# Substitutions in an antibody Fv against Helicobacter acylphosphatase

The target was acylphosphatase from Helicobacter: MIKTLKIKVTGKVQGVGYRKFSKAKADALKITGWSKNLSDGSVEIYAQGDGVHLENFLSLLKTGPIKAQVEDVKFETIADQNFSHFEILE

The starting Fv, with heavy (HC) and light (LC) chains each numbered sequentially: VH: EVQLVQSGAEVKKPGASVKVSCKASGYTFTIGHWHWVRQAPGQGLEWIGGIFPGNGYTIYRRKFQGRVTMTADTSTSTVYMELSSLRSEDTAVYYCARDTYSAFAYWGQGTLVTVSS VL: DVQVTQSPSSLSASVGDRVTITCRSSQSLNSLLFRLLLSWYLHKPGKAPQLLIYAASKRASGVPDRFSGSGSGTDFTLTISSLQPEDFATYYCMQLYLDTPTFGQGTKVEIK

The predicted pose of the binder on its target:
């Protein structure tokens, strides 16, 4: 079943290729949504896809790219939204 | 406002089929999942199955597999549940519900289906 | 198949009492997502069920502060901090694992 998550990633996660990492993994898992750097140094991600694929995506987000130091991945279920693809937002 | 309005009560004989409708209003019909839940007299809530109108994906609880069919009509924002080969133990109130937040946030008013010989 | 067991099956309490209802899943969940996908419902005779708590601990819109949920994985709790006359009802938990929701058998709360 399709689920939609609002995700906040904290740690050393900006300037390390995190958003490119998130898009690559989302595309591979057929996840739609977006990733964005926030002014507090975190990365915000909206992710919509199959529940099993989102489980795998969350696990990948906890690891992050090689140069990242992921301290926490918080998420909450939200109402489904109308996404067509996964974007990197500037 | 989100509203789910179900079809009226039905009385059926064993071996017949029943088709219950659930019309949604107030938002986009195709982005959520829809579910059917029943409660037999003196029993708890029992999930029957669900449908995703966006692509027609259905899933049914194993005990109903082969007897239940769920469909959606996007032009009327209506979901349907058809239960065949009715037995007396299928006597229940049948609810439609919409999945929001991975929980059933909106419910129809219920449809009583009575199966008697 | 996942089995979901509520405890107790029924209870009697007075207005103002703290009431605790538990829900236990037979499936141990080492899932990041699915370990939190449990919801609580209130059901009164002649009415549709009403969502109280989703994602184990989040209160649905319009639900009074006296209702709270906790837990993850296999053990979940609904707490009513100060029981009111309108809280007489049967309460159900529902666990969503993969694509299959499973309801607990229900807990009937009777007010003395």
């Amino acid at each position: 079943m399709i689920k939609t998550l609002k995700i906040k990633v904290t740690g050393k996660v900006q300037g390390v290729g995190y958003r490119k990492f998130s898009k690559a993994k989302a595309d591979a898992l057929k996840i739609t949504g977006w990733s964005k750097n926030l002014s507090d140094g975190s990365v915000e991600i909206y992710a919509q896809g199959d529940g099993v694929h989102l489980e795998n995506f969350l696990s990948l987000l906890k690891t992050g790219p090689i140069k990242a130091q992921v301290e926490d991945v918080k998420f909450e279920t939200i109402a489904d939204q109308n996404f067509s693809h996964f974007e990197i937002l500037e | 406002e989100v509203q789910l309005v179900q079809s009226g009560a039905e009385v059926k004989k064993p071996g017949a089929s029943v088709k219950v409708s659930c019309k949604a209003s107030g938002y986009t019909f195709t982005i959520g999942h829809w579910h059917w839940v029943r409660q037999a007299p003196g029993q708890g809530l029992e999930w029957i199955g669900g449908i995703f109108p966006g692509n027609g994906y259905t899933i049914y609880r194993r005990k109903f597999q082969g007897r239940v069919t769920m469909t959606a009509d996007t032009s009327t924002s209506t979901v349907y549940m058809e239960l065949s080969s009715l037995r007396s133990e299928d006597t229940a109130v049948y609810y439609c519900a919409r999945d929001t937040y991975s929980a059933f946030a909106y419910w129809g008013q219920g449809t009583l289906v009575t199966v008697s010989s | 198949d996942v089995q979901v067991t509520q405890s107790p099956s029924s209870l009697s309490a007075s207005v103002g009492d703290r009431v605790t209802i538990t829900c236990r899943s037979s499936q141990s969940l080492n899932s990041l997502l699915f370990r939190l996908l449990l919801s609580w419902y209130l059901h009164k005779p002649g009415k549709a069920p009403q969502l109280l708590i989703y994602a184990a601990s989040k209160r649905a819109s319009g639900v009074p502060d006296r209702f709270s949920g906790s837990g993850s994985g296999t053990d979940f709790t609904l707490t009513i901090s100060s029981l009111q006359p309108e809280d007489f009802a049967t309460y159900y938990c529902m666990q969503l694992y993969l694509d299959t929701p499973t309801f607990g058998q229900g807990t009937k709360v009777e007010i003395k």

All structures and outcomes here came from predictions of the interface, and none was measured.

## The light-chain loops and the interface margins

In silico, the first step, LC Leu96Ile, sharply lowered affinity for the target. This CDR-L3 leucine had only grazed target Lys3, yet with isoleucine the complex could not be modelled reliably. Branching closer to the backbone may have disturbed the loop, but so faint a contact did not explain the loss. The starting design remained the incumbent.

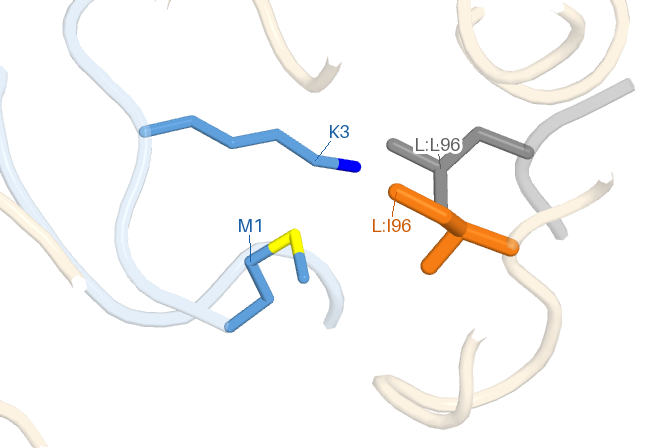
LC Leu96Ile, with the old side chain in gray, the new one in orange, and target Met1 and Lys3 in blue. Dashes in these pictures mark polar contacts in a single prediction; the text counts only contacts that most of the models share.

The next step, LC Leu32Tyr + LC Phe34Tyr, greatly weakened predicted affinity. In CDR-L1, LC Leu32 had rested against target Leu58 and Lys62 while its backbone hydrogen-bonded to target Glu55, and LC Phe34 had lain against target Lys3 and Gly51. The variant found no dependable binding mode and was dropped. Added bulk and polarity may have suited this helical surface poorly, though neither tyrosine could be blamed individually.

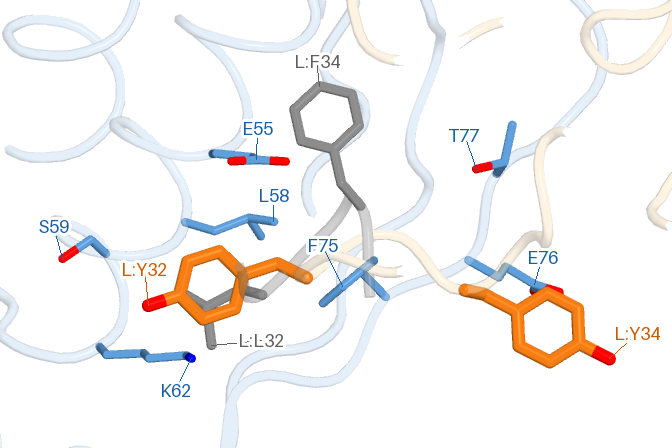
LC Leu32Tyr + LC Phe34Tyr, with target residues including Glu55, Leu58, Lys62 and Phe75.

Introduced into the binder, LC Tyr54Thr gave a computed affinity that was severely compromised. This framework tyrosine had only brushed target Thr77, and with threonine the placement of the Fv became uncertain. The ring perhaps supported the neighbouring loops, since its direct contact seemed too slight to account for the result. Tyrosine stayed.

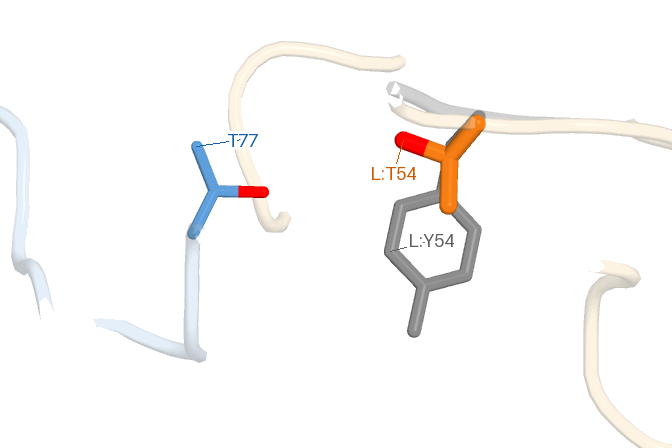
LC Tyr54Thr, overlaid on the incumbent's pose beside target Thr77.

Carrying HC Ile31Lys, the Fv was predicted to be a far weaker binder than the incumbent. The CDR-H1 isoleucine had just reached Asp80 and Gln81 in a target loop. A lysine might have been expected to pair with that aspartate, but no trustworthy complex emerged. The contacts left this unexplained, and the starting design was kept.

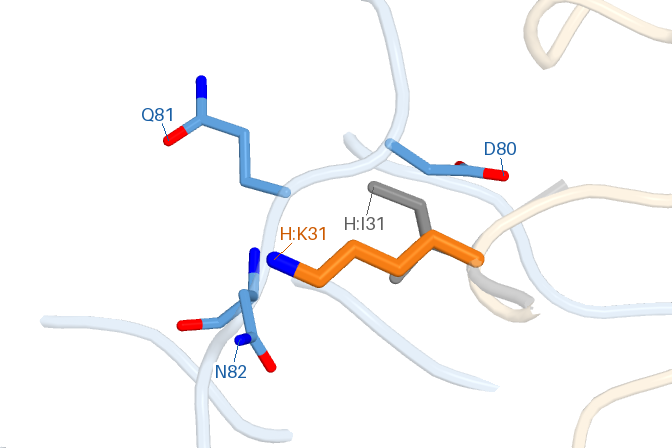
HC Ile31Lys, overlaid on the incumbent's pose near target Asp80, Gln81 and Asn82.

## Along the target's N-terminal strand

When HC Phe52Tyr went into the binder, predicted affinity rose. Both the old and the new ring at this CDR-H2 position lay against target Ile2, so the hydrophobic contact survived. The added hydroxyl may have suited the polar surroundings near target Asp80, although no new hydrogen bond appeared at this step. This variant became the incumbent.

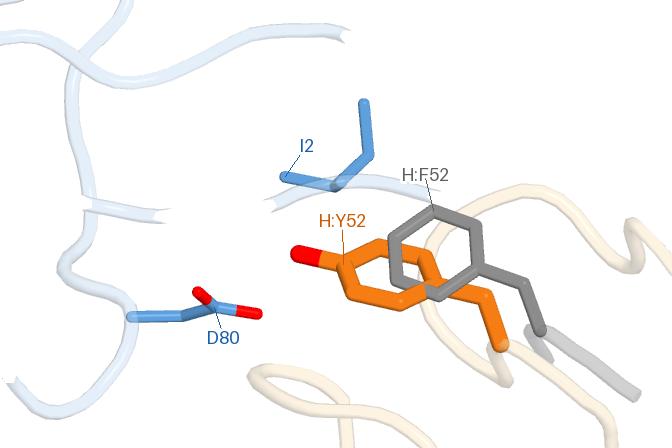
HC Phe52Tyr, shown with target Ile2 and Asp80.

In silico, LC Leu37Arg cut affinity steeply. The CDR-L1 leucine had packed against target Lys3, whereas the arginine variant could not be placed with confidence. A lysine offers a hydrocarbon stem for packing but ends in a positive charge, so another cation beside it was plausibly repelled. The leucine was retained.

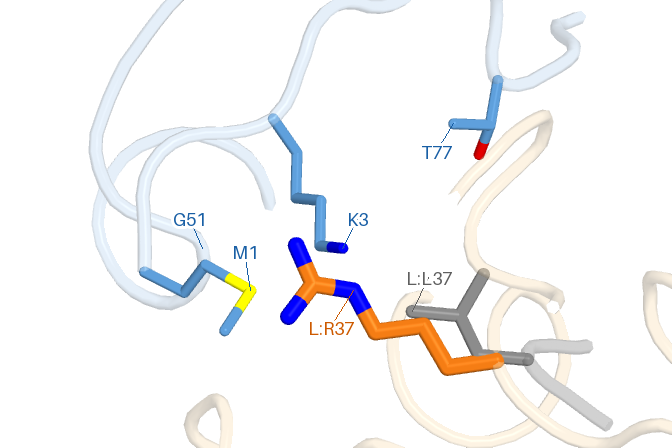
LC Leu37Arg, shown with target Met1, Lys3, Gly51 and Thr77.

## CDR-L1 against the target helix

LC Ser31Asn weakened modelled affinity by a wide margin. The serine had hydrogen-bonded to target Glu55, which also engaged the backbone of LC Leu32 and LC Leu33. Asparagine can donate hydrogen bonds too, but it yielded no reliable complex and was discarded. Its longer reach may have fitted poorly into this compact arrangement.

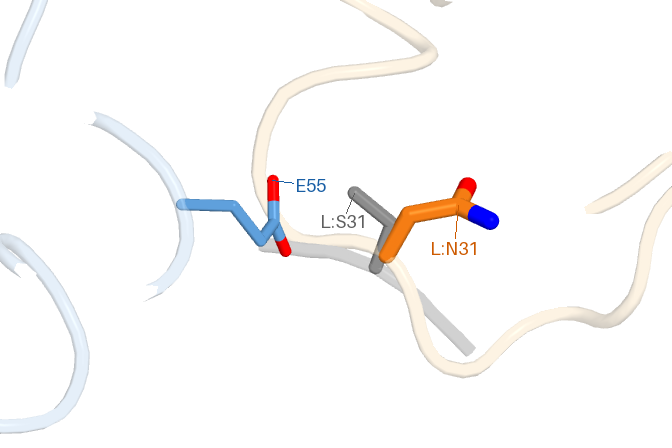
LC Ser31Asn beside target Glu55.

Introduced into the Fv, LC Leu32Asp left predicted affinity badly compromised. The leucine's packing with target Leu58 and Lys62 gave way to a complex of uncertain geometry. Aspartate offered less hydrophobic surface and brought a negative charge near target Glu55, which presumably outweighed any attraction to target Lys62. The incumbent stood.

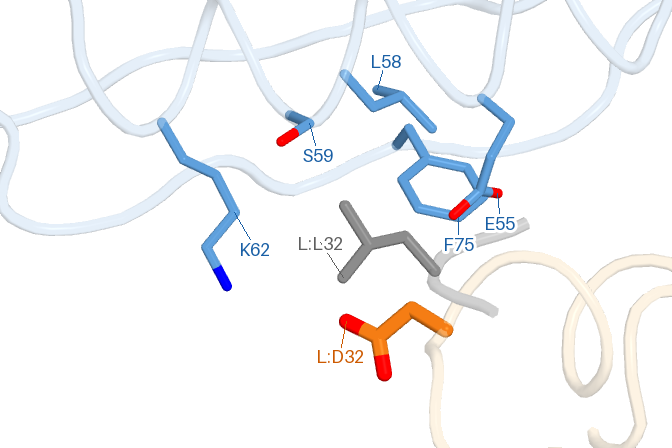
LC Leu32Asp, overlaid on the incumbent's pose with target Glu55, Leu58, Ser59, Lys62 and Phe75.

With LC Ser31Thr, the Fv was expected to bind more weakly than the incumbent. Threonine kept a hydroxyl, yet it merely rested against target Glu55 where serine had made a hydrogen bond. Its extra methyl group may have turned the hydroxyl away. The penalty was milder than with asparagine, but serine still stayed.

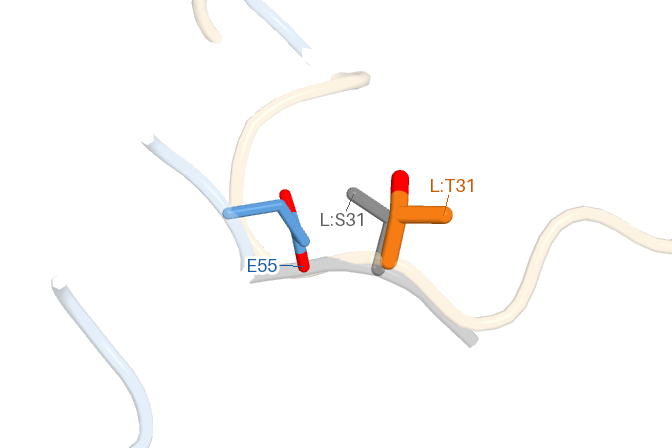
LC Ser31Thr beside target Glu55.

When LC Leu32Phe was put in, computed affinity fell a long way. Phenylalanine preserved the hydrophobic character of the side chain that had met target Leu58 and Lys62, but produced no convincing pose. Taken with the aspartate and the earlier tyrosine pair, this suggested that the site needed leucine's size and shape as well as its hydrophobicity. The substitution was not kept.

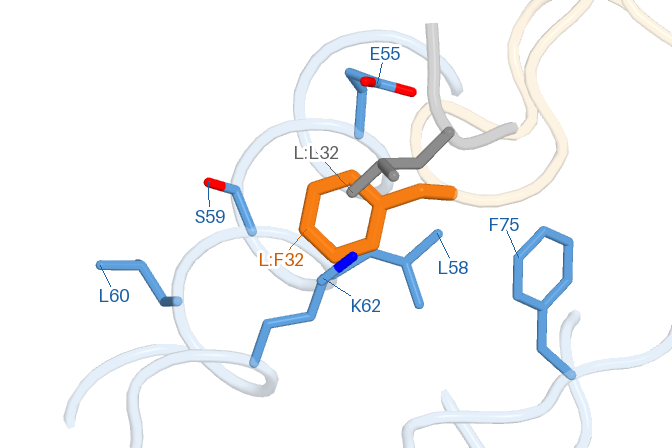
LC Leu32Phe, overlaid on the incumbent's pose with target residues including Glu55, Leu58, Lys62 and Phe75.

## The light chain at target Lys3 and Glu55

In silico, LC Leu96Glu + LC Pro101Ala raised affinity for the target. Where the CDR-L3 leucine had scarcely reached target Lys3, glutamate formed a salt bridge with it and packed against target Met1. LC position 101 only skimmed target Met1, whether as proline or alanine. Elsewhere, HC Trp47 gained contact with target Met1 and HC Ser102 hydrogen-bonded to target Lys3, while LC Ser31 lost its bond to target Glu55 and LC Asp99 its packing with target Met1.

The salt bridge was an appealing explanation, but removing the proline could also have relaxed the loop, and neither substitution was tested alone. Both passed into the new incumbent.

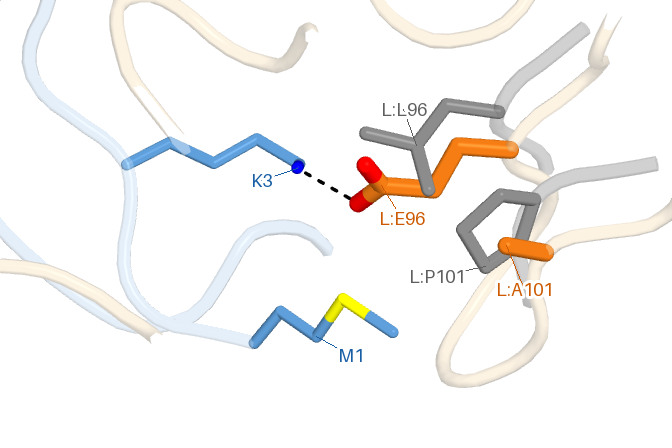
LC Leu96Glu + LC Pro101Ala, shown with target Met1 and Lys3.

LC Ser31Asp left predicted affinity about where it was. In this incumbent the serine made only glancing contact with target Glu55, and aspartate packed against that residue despite their like charges. LC Phe34 gained packing and a backbone hydrogen bond with target Glu55, while LC Leu33 lost contact with target Gly51. These effects may have cancelled, and unlike in the earlier steps at this position, there was no serine hydrogen bond to lose. The incumbent was unchanged.

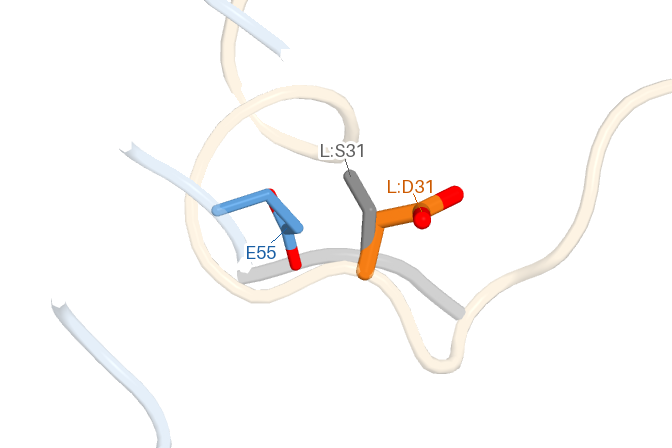
LC Ser31Asp beside target Glu55.

## The loops around target Met1, Ile2 and Phe75

Introduced into the binder, HC Trp34Met gave an improved computed affinity. Neither residue at this CDR-H1 position made steady contact with the target, but HC Tyr52 now hydrogen-bonded to target Asp80. This position usually points into the antibody domain, so a smaller, more flexible side chain may have let the adjacent loops settle differently. The variant took over as incumbent.

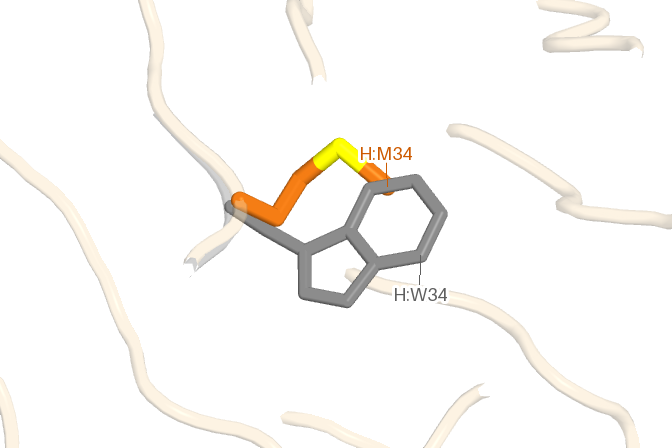
HC Trp34Met, with no target residue near enough to be drawn.

Carrying LC Leu36Phe + LC Glu96Asp, the Fv was modelled as a much weaker binder than the incumbent. Phenylalanine in CDR-L1 met target Phe75 as leucine had, and aspartate kept the salt bridge to target Lys3 but gave up glutamate's packing with target Met1. HC His35 and HC Trp47 also lost that methionine, and LC Leu33 parted from target Gly51.

New contacts did not compensate: HC Ser102 packed against target Lys3, and LC Leu98 met target Gly51 and formed a main-chain hydrogen bond with target Met1. The shorter acid or the larger ring may have shifted the interface and loosened the enclosure of the methionine. The pair was dropped without showing which mattered more.

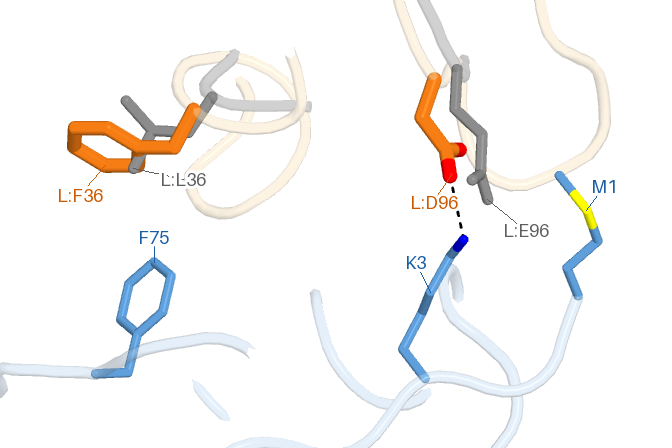
LC Leu36Phe + LC Glu96Asp, shown with target Met1, Lys3 and Phe75.

When HC His33Ser went in, predicted affinity fell. The CDR-H1 histidine had lain against target Met1 and Ile2 and hydrogen-bonded to the latter's backbone, whereas serine made no lasting contact and was probably too short. HC Tyr52 took over the bond to the backbone of target Ile2 but surrendered its own to target Asp80. Histidine was retained.

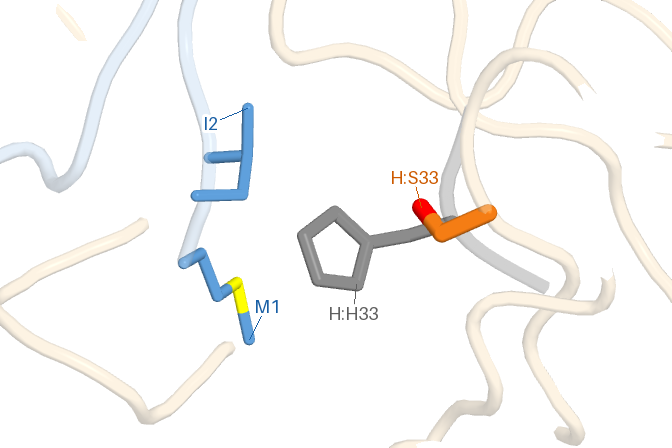
HC His33Ser, shown with target Met1 and Ile2.

In silico, LC Leu33His lowered affinity drastically. The CDR-L1 leucine had nestled among target Leu5, Gly51 and Phe75, its backbone bonded to target Glu55, while histidine only brushed target Leu58 and Phe75. LC Leu32 also lost its backbone bond to target Glu55 and its contact with target Ser59, and HC Tyr101 lost its backbone bond to target Thr77. The polar ring apparently could not settle into this hydrophobic patch, and the incumbent stood.

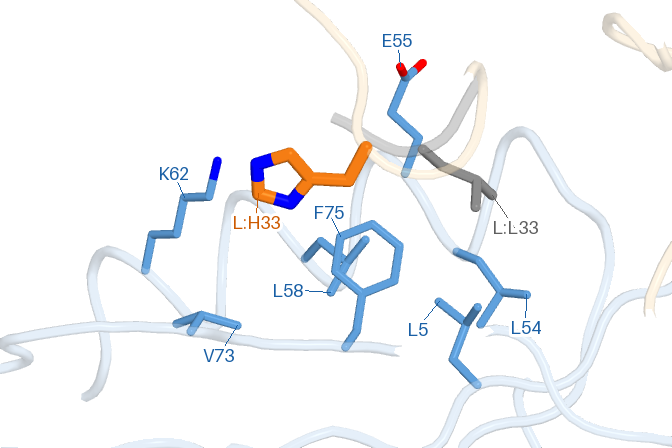
LC Leu33His, with target residues including Leu5, Glu55, Leu58 and Phe75.

## The interface as a whole

The best design combined HC Trp34Met + HC Phe52Tyr + LC Leu96Glu + LC Pro101Ala and was predicted to bind far better than the start, through a confidently modelled interface.

Its sequence was: VH: EVQLVQSGAEVKKPGASVKVSCKASGYTFTIGHMHWVRQAPGQGLEWIGGIYPGNGYTIYRRKFQGRVTMTADTSTSTVYMELSSLRSEDTAVYYCARDTYSAFAYWGQGTLVTVSS VL: DVQVTQSPSSLSASVGDRVTITCRSSQSLNSLLFRLLLSWYLHKPGKAPQLLIYAASKRASGVPDRFSGSGSGTDFTLTISSLQPEDFATYYCMQEYLDTATFGQGTKVEIK

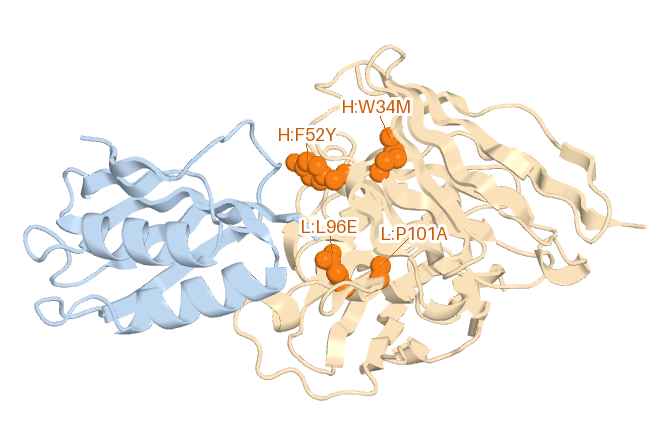
The whole final complex, with the target in pale blue, the binder in pale orange, and side chains that differ from the start as orange spheres.

At the target's N-terminus, the predictions favored enclosing Met1 with HC His33, His35, Trp47 and Ile59, together with LC Glu96. Target Lys3 was best served by that glutamate, which arrived alongside LC Ala101, with LC Leu37 for packing and HC Ser102 for hydrogen bonding. Tyrosine was preferred at HC position 52, where it covered target Ile2 and, with methionine at HC position 34, bonded to target Asp80.

Along the target's helix and neighbouring strands, the predictions favored leucines at LC positions 32 and 33, their backbones bonded to target Glu55. Nothing bettered serine at LC position 31, which again bonded to that glutamate in the final model. LC Leu36 against target Phe75, LC Lys58 paired with target Glu76, and HC Tyr101 along target Thr77 extended the surface, though none was varied alone.

The predictions argued against aromatic or polar replacements for LC Leu32 and Leu33, positive charge at LC position 37 or HC position 31, and shortening HC His33. They also counselled caution at lightly contacting positions such as LC Tyr54, where a faint touch did not mean that the residue was free to change.